# Designing a minibinder for an Aureobasidium BTB domain-containing protein

Target sequence: MASQLCDPSSVLVKIKEDGTTYIFELPREELCSLSPFFKTAFEGRFLEAQTGIMDMEDVSVELFGDFARWIATDQLQHHTLEDLVNLYVLADKFDIRVLREAITDELTTECFKPDFDVPDWKVIWFMMENIPKCYPIHSLLATAVARVLWHEVERLEGLPYGFGVRVKSNLDKPYGLCDECFSQDESHDTSEYCDHFFDQSSDFDPRHYHEVVPDNRG

Starting binder: GKYIISMEMTGLSDSARPFLVEPREPAPGERPMSEEELRELVREVAPPSSPETQERILEILRSL

Co-folded model of the target and the binder:
Amino acid sequence: MASQLCDPSSVLVKIKEDGTTYIFELPREELCSLSPFFKTAFEGRFLEAQTGIMDMEDVSVELFGDFARWIATDQLQHHTLEDLVNLYVLADKFDIRVLREAITDELTTECFKPDFDVPDWKVIWFMMENIPKCYPIHSLLATAVARVLWHEVERLEGLPYGFGVRVKSNLDKPYGLCDECFSQDESHDTSEYCDHFFDQSSDFDPRHYHEVVPDNRG
Amino acid sequence: GKYIISMEMTGLSDSARPFLVEPREPAPGERPMSEEELRELVREVAPPSSPETQERILEILRSL
Repeated sequence: MASQLCDPSSVLVKIKEDGTTYIFELPREELCSLSPFFKTAFEGRFLEAQTGIMDMEDVSVELFGDFARWIATDQLQHHTLEDLVNLYVLADKFDIRVLREAITDELTTECFKPDFDVPDWKVIWFMMENIPKCYPIHSLLATAVARVLWHEVERLEGLPYGFGVRVKSNLDKPYGLCDECFSQDESHDTSEYCDHFFDQSSDFDPRHYHEVVPDNRG
Repeated sequence: GKYIISMEMTGLSDSARPFLVEPREPAPGERPMSEEELRELVREVAPPSSPETQERILEILRSL
């Protein structure tokens, strides 16, 4: 017997912002395969599975738009650090590992450029408050900041406390720092940027900040 | 319905563009949109969407 509800190829996510309703159409099968959050909602026993419609609370239209664009294009280009951190929070909410890994890949590209400087403390604080400490983004950002502050350790006091501790632990041997820069050779040019640091990034593997598959052994 | 509905696809250069929906109360002497007017609006704005998806969009518009 045919169901009264069709099983559409798309789902609709509604976001109400400032009295306006925004309706995002997303591919059902892809979304559910990527996200246990959406799979539970659209393939379970909840109303959303019957209607194909979900009300999304506490997510801005702009942020969800960034997510929807990634679903459509598989690309994260043109995002600020703050945008990527916010998208990581959303990727955690939706439990989409491949998105979290794409974000750390993009952050690695942006955070290890010669002109990278310490992010606004509010962005760092937001990451600390909203992203579980077990996720690699914390180590990624702490390493990137350690590479900036390596010769300016007095600036550690301007960081949120818990993050500053993590940065400090990375100052001993920051991942991706060339041996000359790490040895603190005083003959080395330390003005703002170390060419070896960024030119030697070929040893840098952005998958370093991907998530480890749990070891099943207790 | 109770409203006049405007609906449009947002973002001309964005690969994943949501539909923007704004209900307003009818002005004096103006009537709420009929069912057929709502269907035509959805058909005009959401042609890439399947007929099934267009029906679900229409349900949203009815529920505003």

All structures and binding outcomes here are computed predictions, not measurements.

## Round 1: Leu20→Arg, Arg56→Met

The binder's strand residue Leu20 touches target Thr20 and Tyr22. Its helical Arg56 touches target Pro8 and Thr51 and hydrogen-bonds to the Cys6 and Thr51 backbones. Do these mutations compromise binding?

Prediction: No, they improve it, and this becomes the working design. Arg20 keeps leucine's contacts, while Met56 meets target Pro8, Val11, Leu12, Gly52 and Ile53. Methionine plausibly suits this greasy patch, though neither mutation is tested alone.

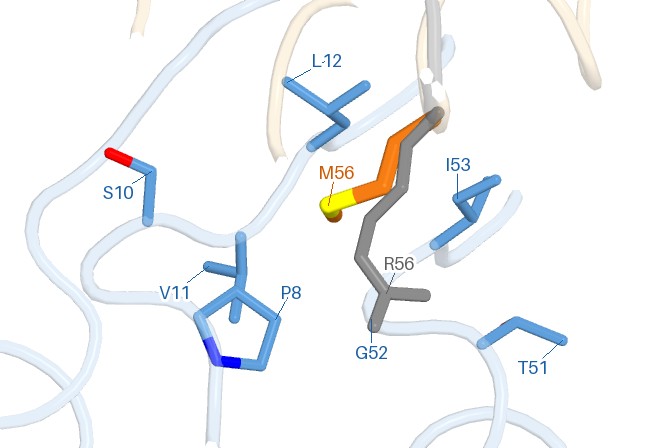
Arg56→Met near target Pro8, Val11, Leu12 and Ile53, with the old side chain gray, the new one orange and target residues blue. Throughout, dashed lines are the polar contacts of just the one model drawn; the discussion ignores those that don't recur across predictions.

## Round 2: Glu22→Pro

Binder Glu22, on the strand, touches and hydrogen-bonds to target Thr20. Is proline an improvement or a regression?

Prediction: A large regression, with no reliable binding arrangement. Proline lacks a backbone NH and probably distorts the strand that pairs with the target.

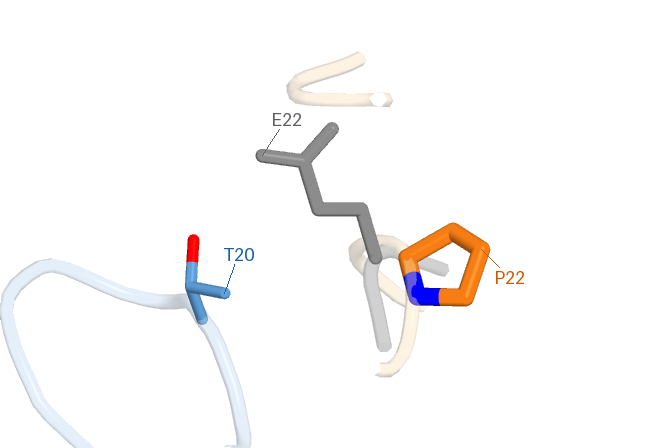
Glu22→Pro beside target Thr20.

## Round 3: Ser15→Gly, Pro18→Phe, Phe19→Tyr

The binder's loop residue Ser15 grazes target Arg69, Ala72 and Thr73. Pro18 touches target Phe24, and Phe19 pairs backbones with target Ile23. Is binding enhanced?

Prediction: No, essentially unaltered, and the mutations are dropped. Phe18 adds target Tyr22, while binder Tyr19 and Arg17 both bond to target Glu25. Glycine's flexibility might offset these gains.

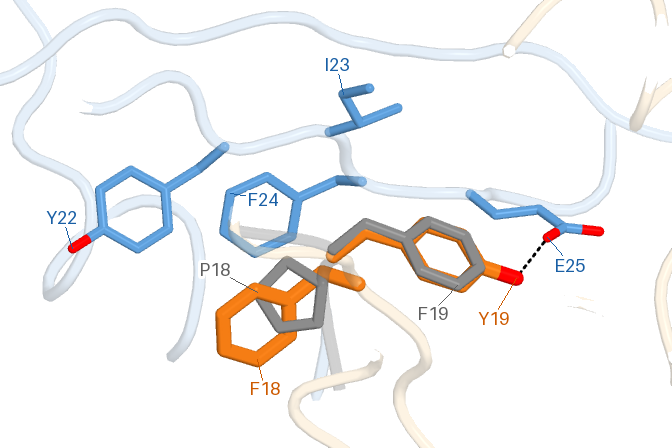
Phe19→Tyr and Pro18→Phe beside target Tyr22, Ile23, Phe24 and Glu25.

## Round 4: Ser15→Lys

Binder Ser15 only brushes the target helix at Arg69, Ala72 and Thr73. Is lysine a good or bad idea for binding?

Prediction: Neither; binding holds steady, and serine stays. Lysine merely skims target Ala72 and Thr73, finding no partner for its charge.

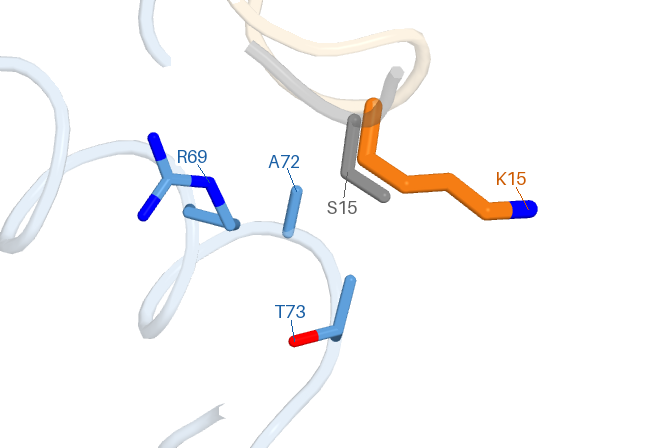
Ser15→Lys near target Arg69, Ala72 and Thr73.

## Round 5: Thr10→Leu, Arg20→His

Binder Thr10, on the first strand, and Arg20, on the second, both touch target Tyr22; Arg20 also meets Thr20. How do these mutations rate for binding?

Prediction: Very harmful, most likely. Both positions keep their partners, but the binder shifts, losing contacts with target Leu12, Thr20 and Thr21 elsewhere. Either mutation could be responsible.

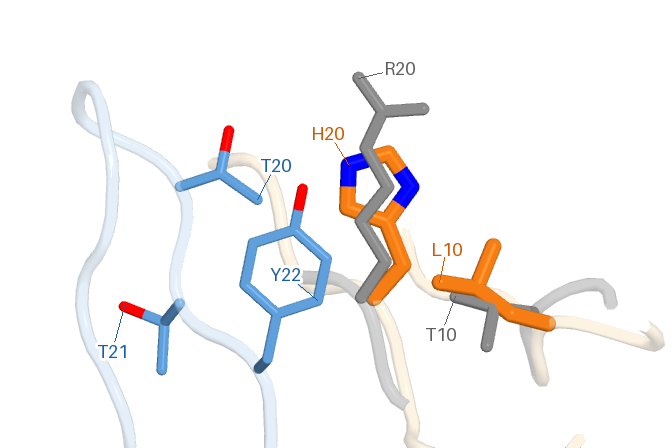
Arg20→His and Thr10→Leu near target Thr20, Thr21 and Tyr22.

## Round 6: Leu12→Met, Arg20→Asp

Binder Leu12, on the first strand, touches target Phe24, and Arg20 lies against target Thr20 and Tyr22. Does this variant bind better than the working design?

Prediction: No, far more poorly, with no dependable placement. Short, charged aspartate may cover Tyr22 badly and disfavors strands, though Met12 could contribute.

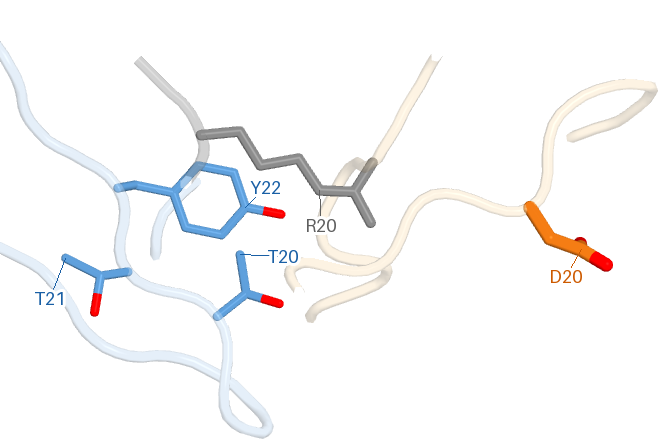
Arg20→Asp near target Thr20 and Tyr22, with the variant overlaid on the earlier design's pose.

## Round 7: Ala16→Asn, Val21→Ile

Binder Ala16 touches target Ala68 and Arg69. Val21 pairs backbones with target Thr21 and touches Ile23. Do these mutations compromise binding?

Prediction: Yes, they do. Ile21 preserves valine's contacts, but Asn16 loses target Arg69, and binder Ile60 loses target Leu12. Larger side chains may crowd these spots.

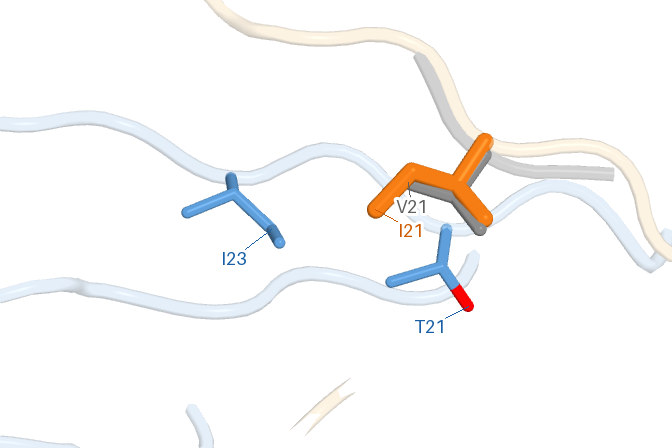
Val21→Ile beside target Thr21 and Ile23.

## Round 8: Leu12→Trp, Val21→Ile, Met56→Phe

Binder Leu12 touches target Phe24, Val21 meets Thr21 and Ile23, and Met56 occupies the patch around target Leu12. Is this variant an improvement or a regression?

Prediction: A large regression. Trp12 leaves target Phe24 for Val61, Ile21 keeps its partners, and Phe56 trades target Val11 and Gly52 for Thr51. The bulky rings may fit poorly.

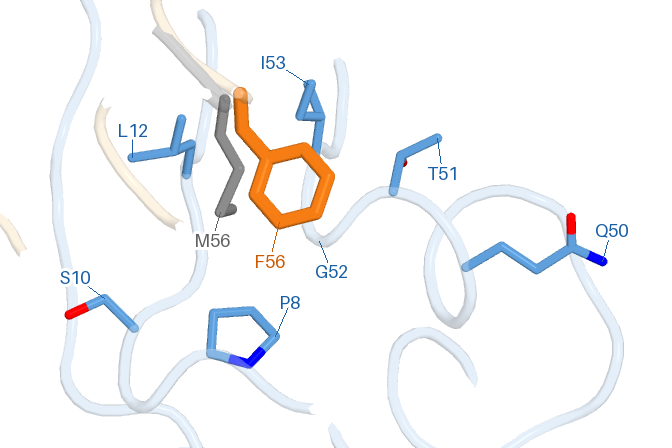
Met56→Phe near target Pro8, Leu12, Thr51 and Ile53.

## Round 9: Arg20→Tyr

Binder Arg20 rests against target Thr20 and Tyr22. Does tyrosine enhance binding?

Prediction: No, it greatly diminishes it. Tyrosine touches the same residues, so contacts do not explain the drop. Since leucine and arginine are tolerated, a flexible chain may fit better than a ring.

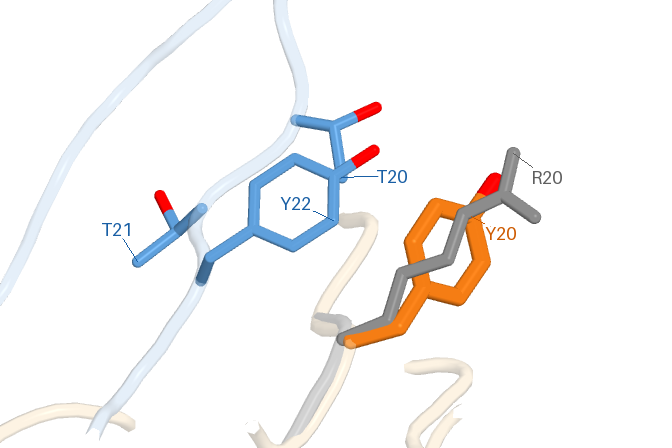
Arg20→Tyr near target Thr20, Thr21 and Tyr22.

## Round 10: Gly11→Gln, Ser15→Lys, Phe19→Tyr

Binder Gly11, on the first strand, has no steady contact, Ser15 grazes the target helix, and Phe19 pairs with target Ile23. Is this combination a good or bad idea?

Prediction: A good idea; affinity rises, and all three are carried forward. Gln11 touches target Arg69. Lys15 forms a salt bridge with target Glu30, hydrogen-bonds to Ile71's backbone and touches Ala72. Tyr19 hydrogen-bonds to target Glu25, which binder Arg17 now engages through backbone pairing and a salt bridge. Lys15 alone was neutral and Tyr19 appeared in a neutral variant, so the gain may depend on the combination.

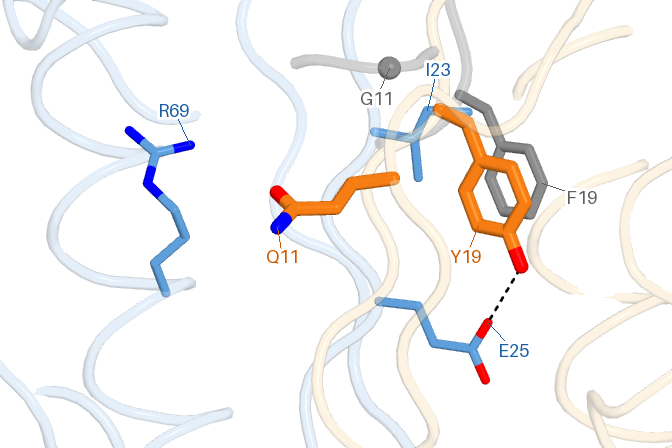
Phe19→Tyr and Gly11→Gln with target Ile23, Glu25 and Arg69.

## Round 11: Ala16→His, Pro23→Val, Ile57→Glu

Binder Ala16 touches target Ala68, Pro23 brushes Gly19, and helical Ile57 touches target Leu12. How do these mutations rate for binding?

Prediction: Very harmful, most likely; no credible complex emerges. Glutamate may put charge against a greasy surface, and histidine may crowd the target helix.

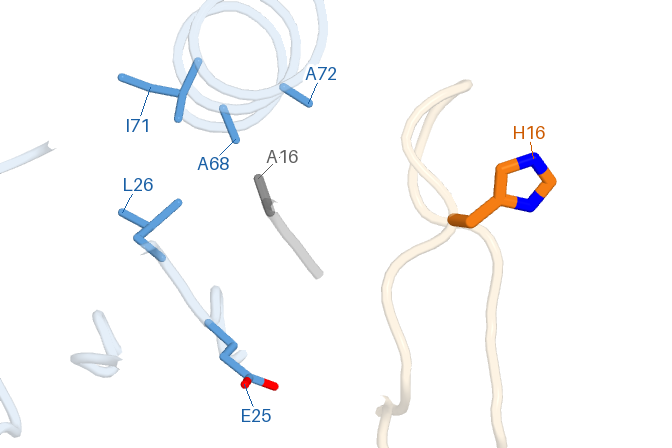
Ala16→His near target Ala68, Ile71 and Ala72, with the variant overlaid on the earlier design's pose.

## Round 12: Lys15→Tyr, Val21→Leu, Glu22→Tyr

Binder Lys15 bonds to target Glu30 and Ile71, Val21 meets Thr21 and Ile23, and Glu22 touches Thr20. Is this version a better binder?

Prediction: No, a poorer one. Tyr15 touches target Ala72 and Thr73 but forfeits lysine's bonds, a plausible cost. Leu21 keeps its partners, while binder Tyr22 makes no steady contact.

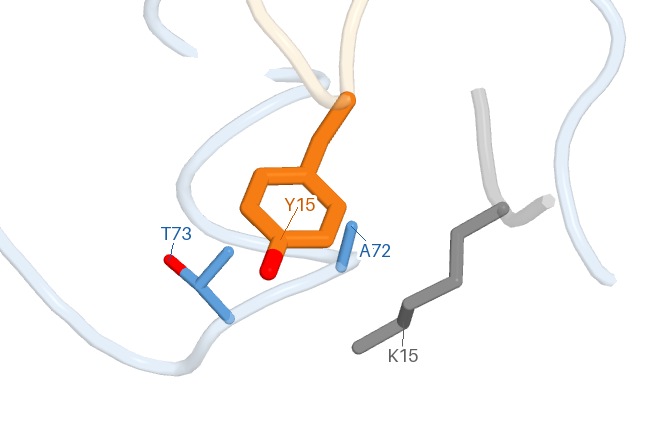
Lys15→Tyr near target Ala72 and Thr73, with the old binder overlaid on the new pose.

## Round 13: Met56→Pro

Binder Met56 touches target Pro8, Val11, Leu12, Gly52 and Ile53. Does proline compromise binding?

Prediction: Yes, severely. Only Leu12 and Ile53 remain in reach. Proline probably underfills the patch and disturbs the binder's helix.

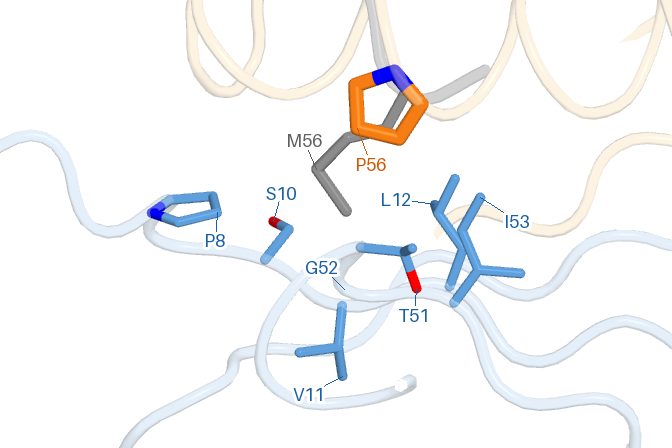
Met56→Pro near target Pro8, Val11, Leu12 and Ile53.

## Round 14: Tyr3→Ile, Glu22→Lys, Met56→Arg

The binder's loop residue Tyr3 has no steady contact, Glu22 touches target Thr20, and Met56 fills the nonpolar patch. Is this variant an improvement or a regression?

Prediction: A large regression. Ile3 stays clear and Lys22 keeps Thr20. Arg56 hydrogen-bonds to target Thr51's backbone but loses Val11, Leu12 and Gly52, again suggesting a preference for methionine.

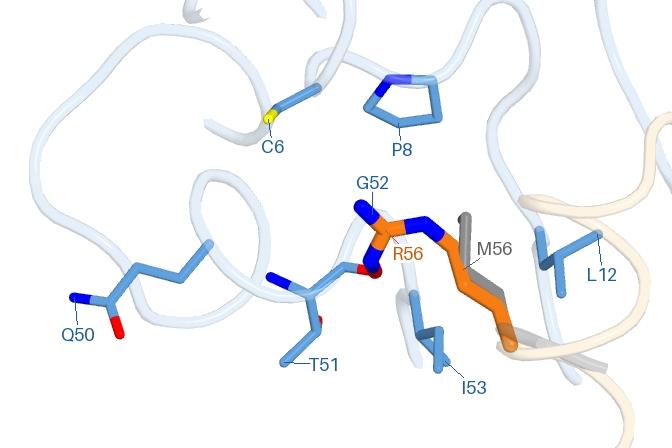
Met56→Arg near target Pro8, Leu12, Thr51 and Ile53.

## Round 15: Arg17→Ala, Met56→Phe, Ile60→Leu

Binder Arg17 grips target Glu25, Met56 sits in its patch, and helical Ile60 touches target Leu12, Lys14, Ile23 and Ile53. Is binding enhanced?

Prediction: No, greatly diminished. Ala17 releases Glu25, Phe56 moves off Ile53 toward target Leu5, and Leu60 loses Leu12. Binder Lys15 also loses its Glu30 salt bridge. These losses probably add up.

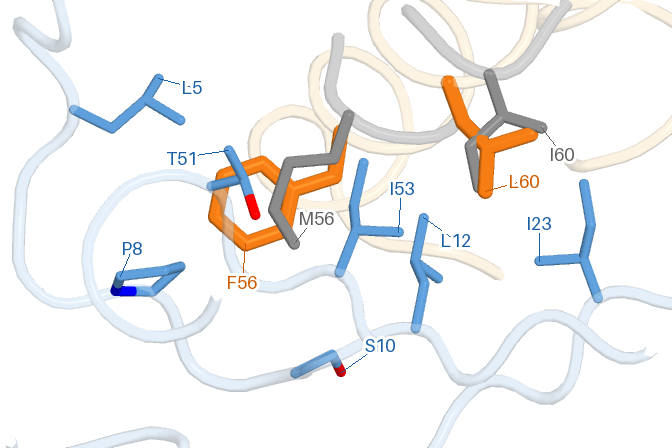
Met56→Phe and Ile60→Leu near target Leu5, Leu12, Ile23 and Ile53.

## Round 16: Pro18→Tyr

Binder Pro18, on the pairing strand, touches target Phe24. Is tyrosine a good or bad idea?

Prediction: A good idea; affinity rises, and Tyr18 joins the working design. It touches both target Tyr22 and Phe24, probably offering a better aromatic fit and a more natural strand. Nearby, binder Leu12 gains target Ala68 and Ser13 gains Ala72, while Gln11 loses Arg69 and Lys15 trades Ile71 and Ala72 for Pro27. Phenylalanine made similar contacts in round 3 without benefit, but alongside other mutations.

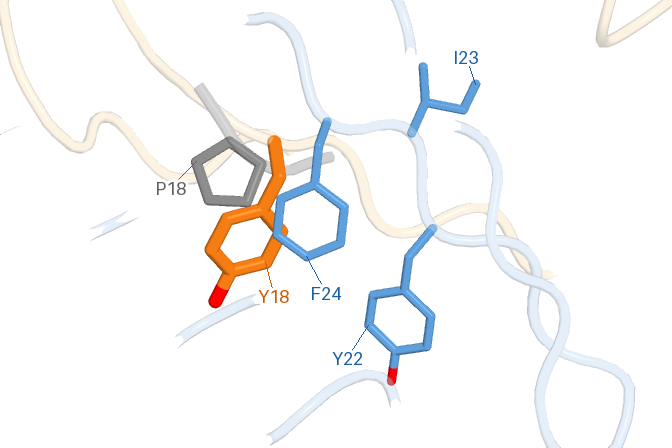
Pro18→Tyr beside target Tyr22, Ile23 and Phe24.

## Round 17: Ile60→Val

Binder Ile60 now touches target Lys14, Ile23 and Ile53. How does valine rate for binding?

Prediction: Neutral, most likely, so isoleucine stays. Valine keeps these contacts, suggesting that a slightly smaller branched side chain suffices.

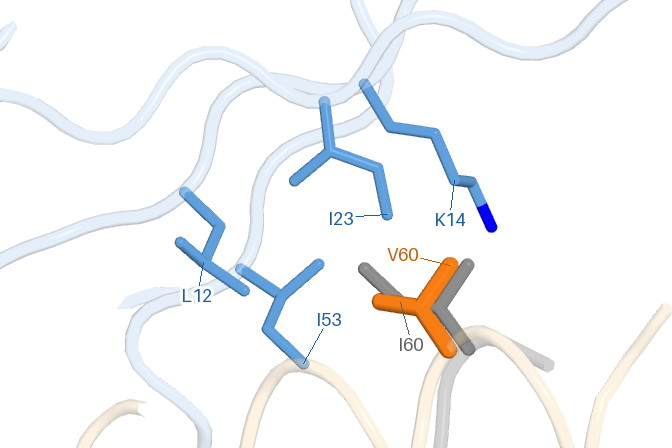
Ile60→Val near target Leu12, Lys14, Ile23 and Ile53.

## The final design

The best design comes from round 16 and carries Gly11→Gln, Ser15→Lys, Pro18→Tyr, Phe19→Tyr, Leu20→Arg and Arg56→Met. It is predicted to bind far better than the start, with a confidently modelled interface.

Final binder: GKYIISMEMTQLSDKARYYRVEPREPAPGERPMSEEELRELVREVAPPSSPETQEMILEILRSL

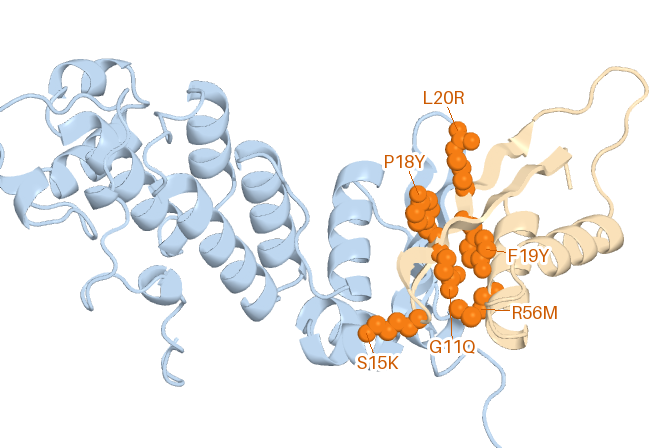
The final complex, with the target pale blue, the binder pale orange and side chains that differ from the start as orange spheres.

## What does this target want from a binder?

The predictions favor a strand whose residues 17, 19 and 21 pair backbones with target Glu25, Ile23 and Thr21. They favor binder Tyr18 against target Tyr22 and Phe24, a flexible chain such as arginine at 20, and positive charges at 15 and 17 facing target Glu30 and Glu25. Tyr19 accompanies the Arg17 salt bridge. On the binder's helix, they favor methionine at 56 against target Leu12 and Ile53, and isoleucine or valine at 60.

The clearest things to avoid are proline at binder positions 22 or 56 and tyrosine at 20. Combined mutations also argue, less firmly, against histidine or aspartate at 20, arginine or phenylalanine at 56, charge at 57, and larger residues at 12, 16 or 21.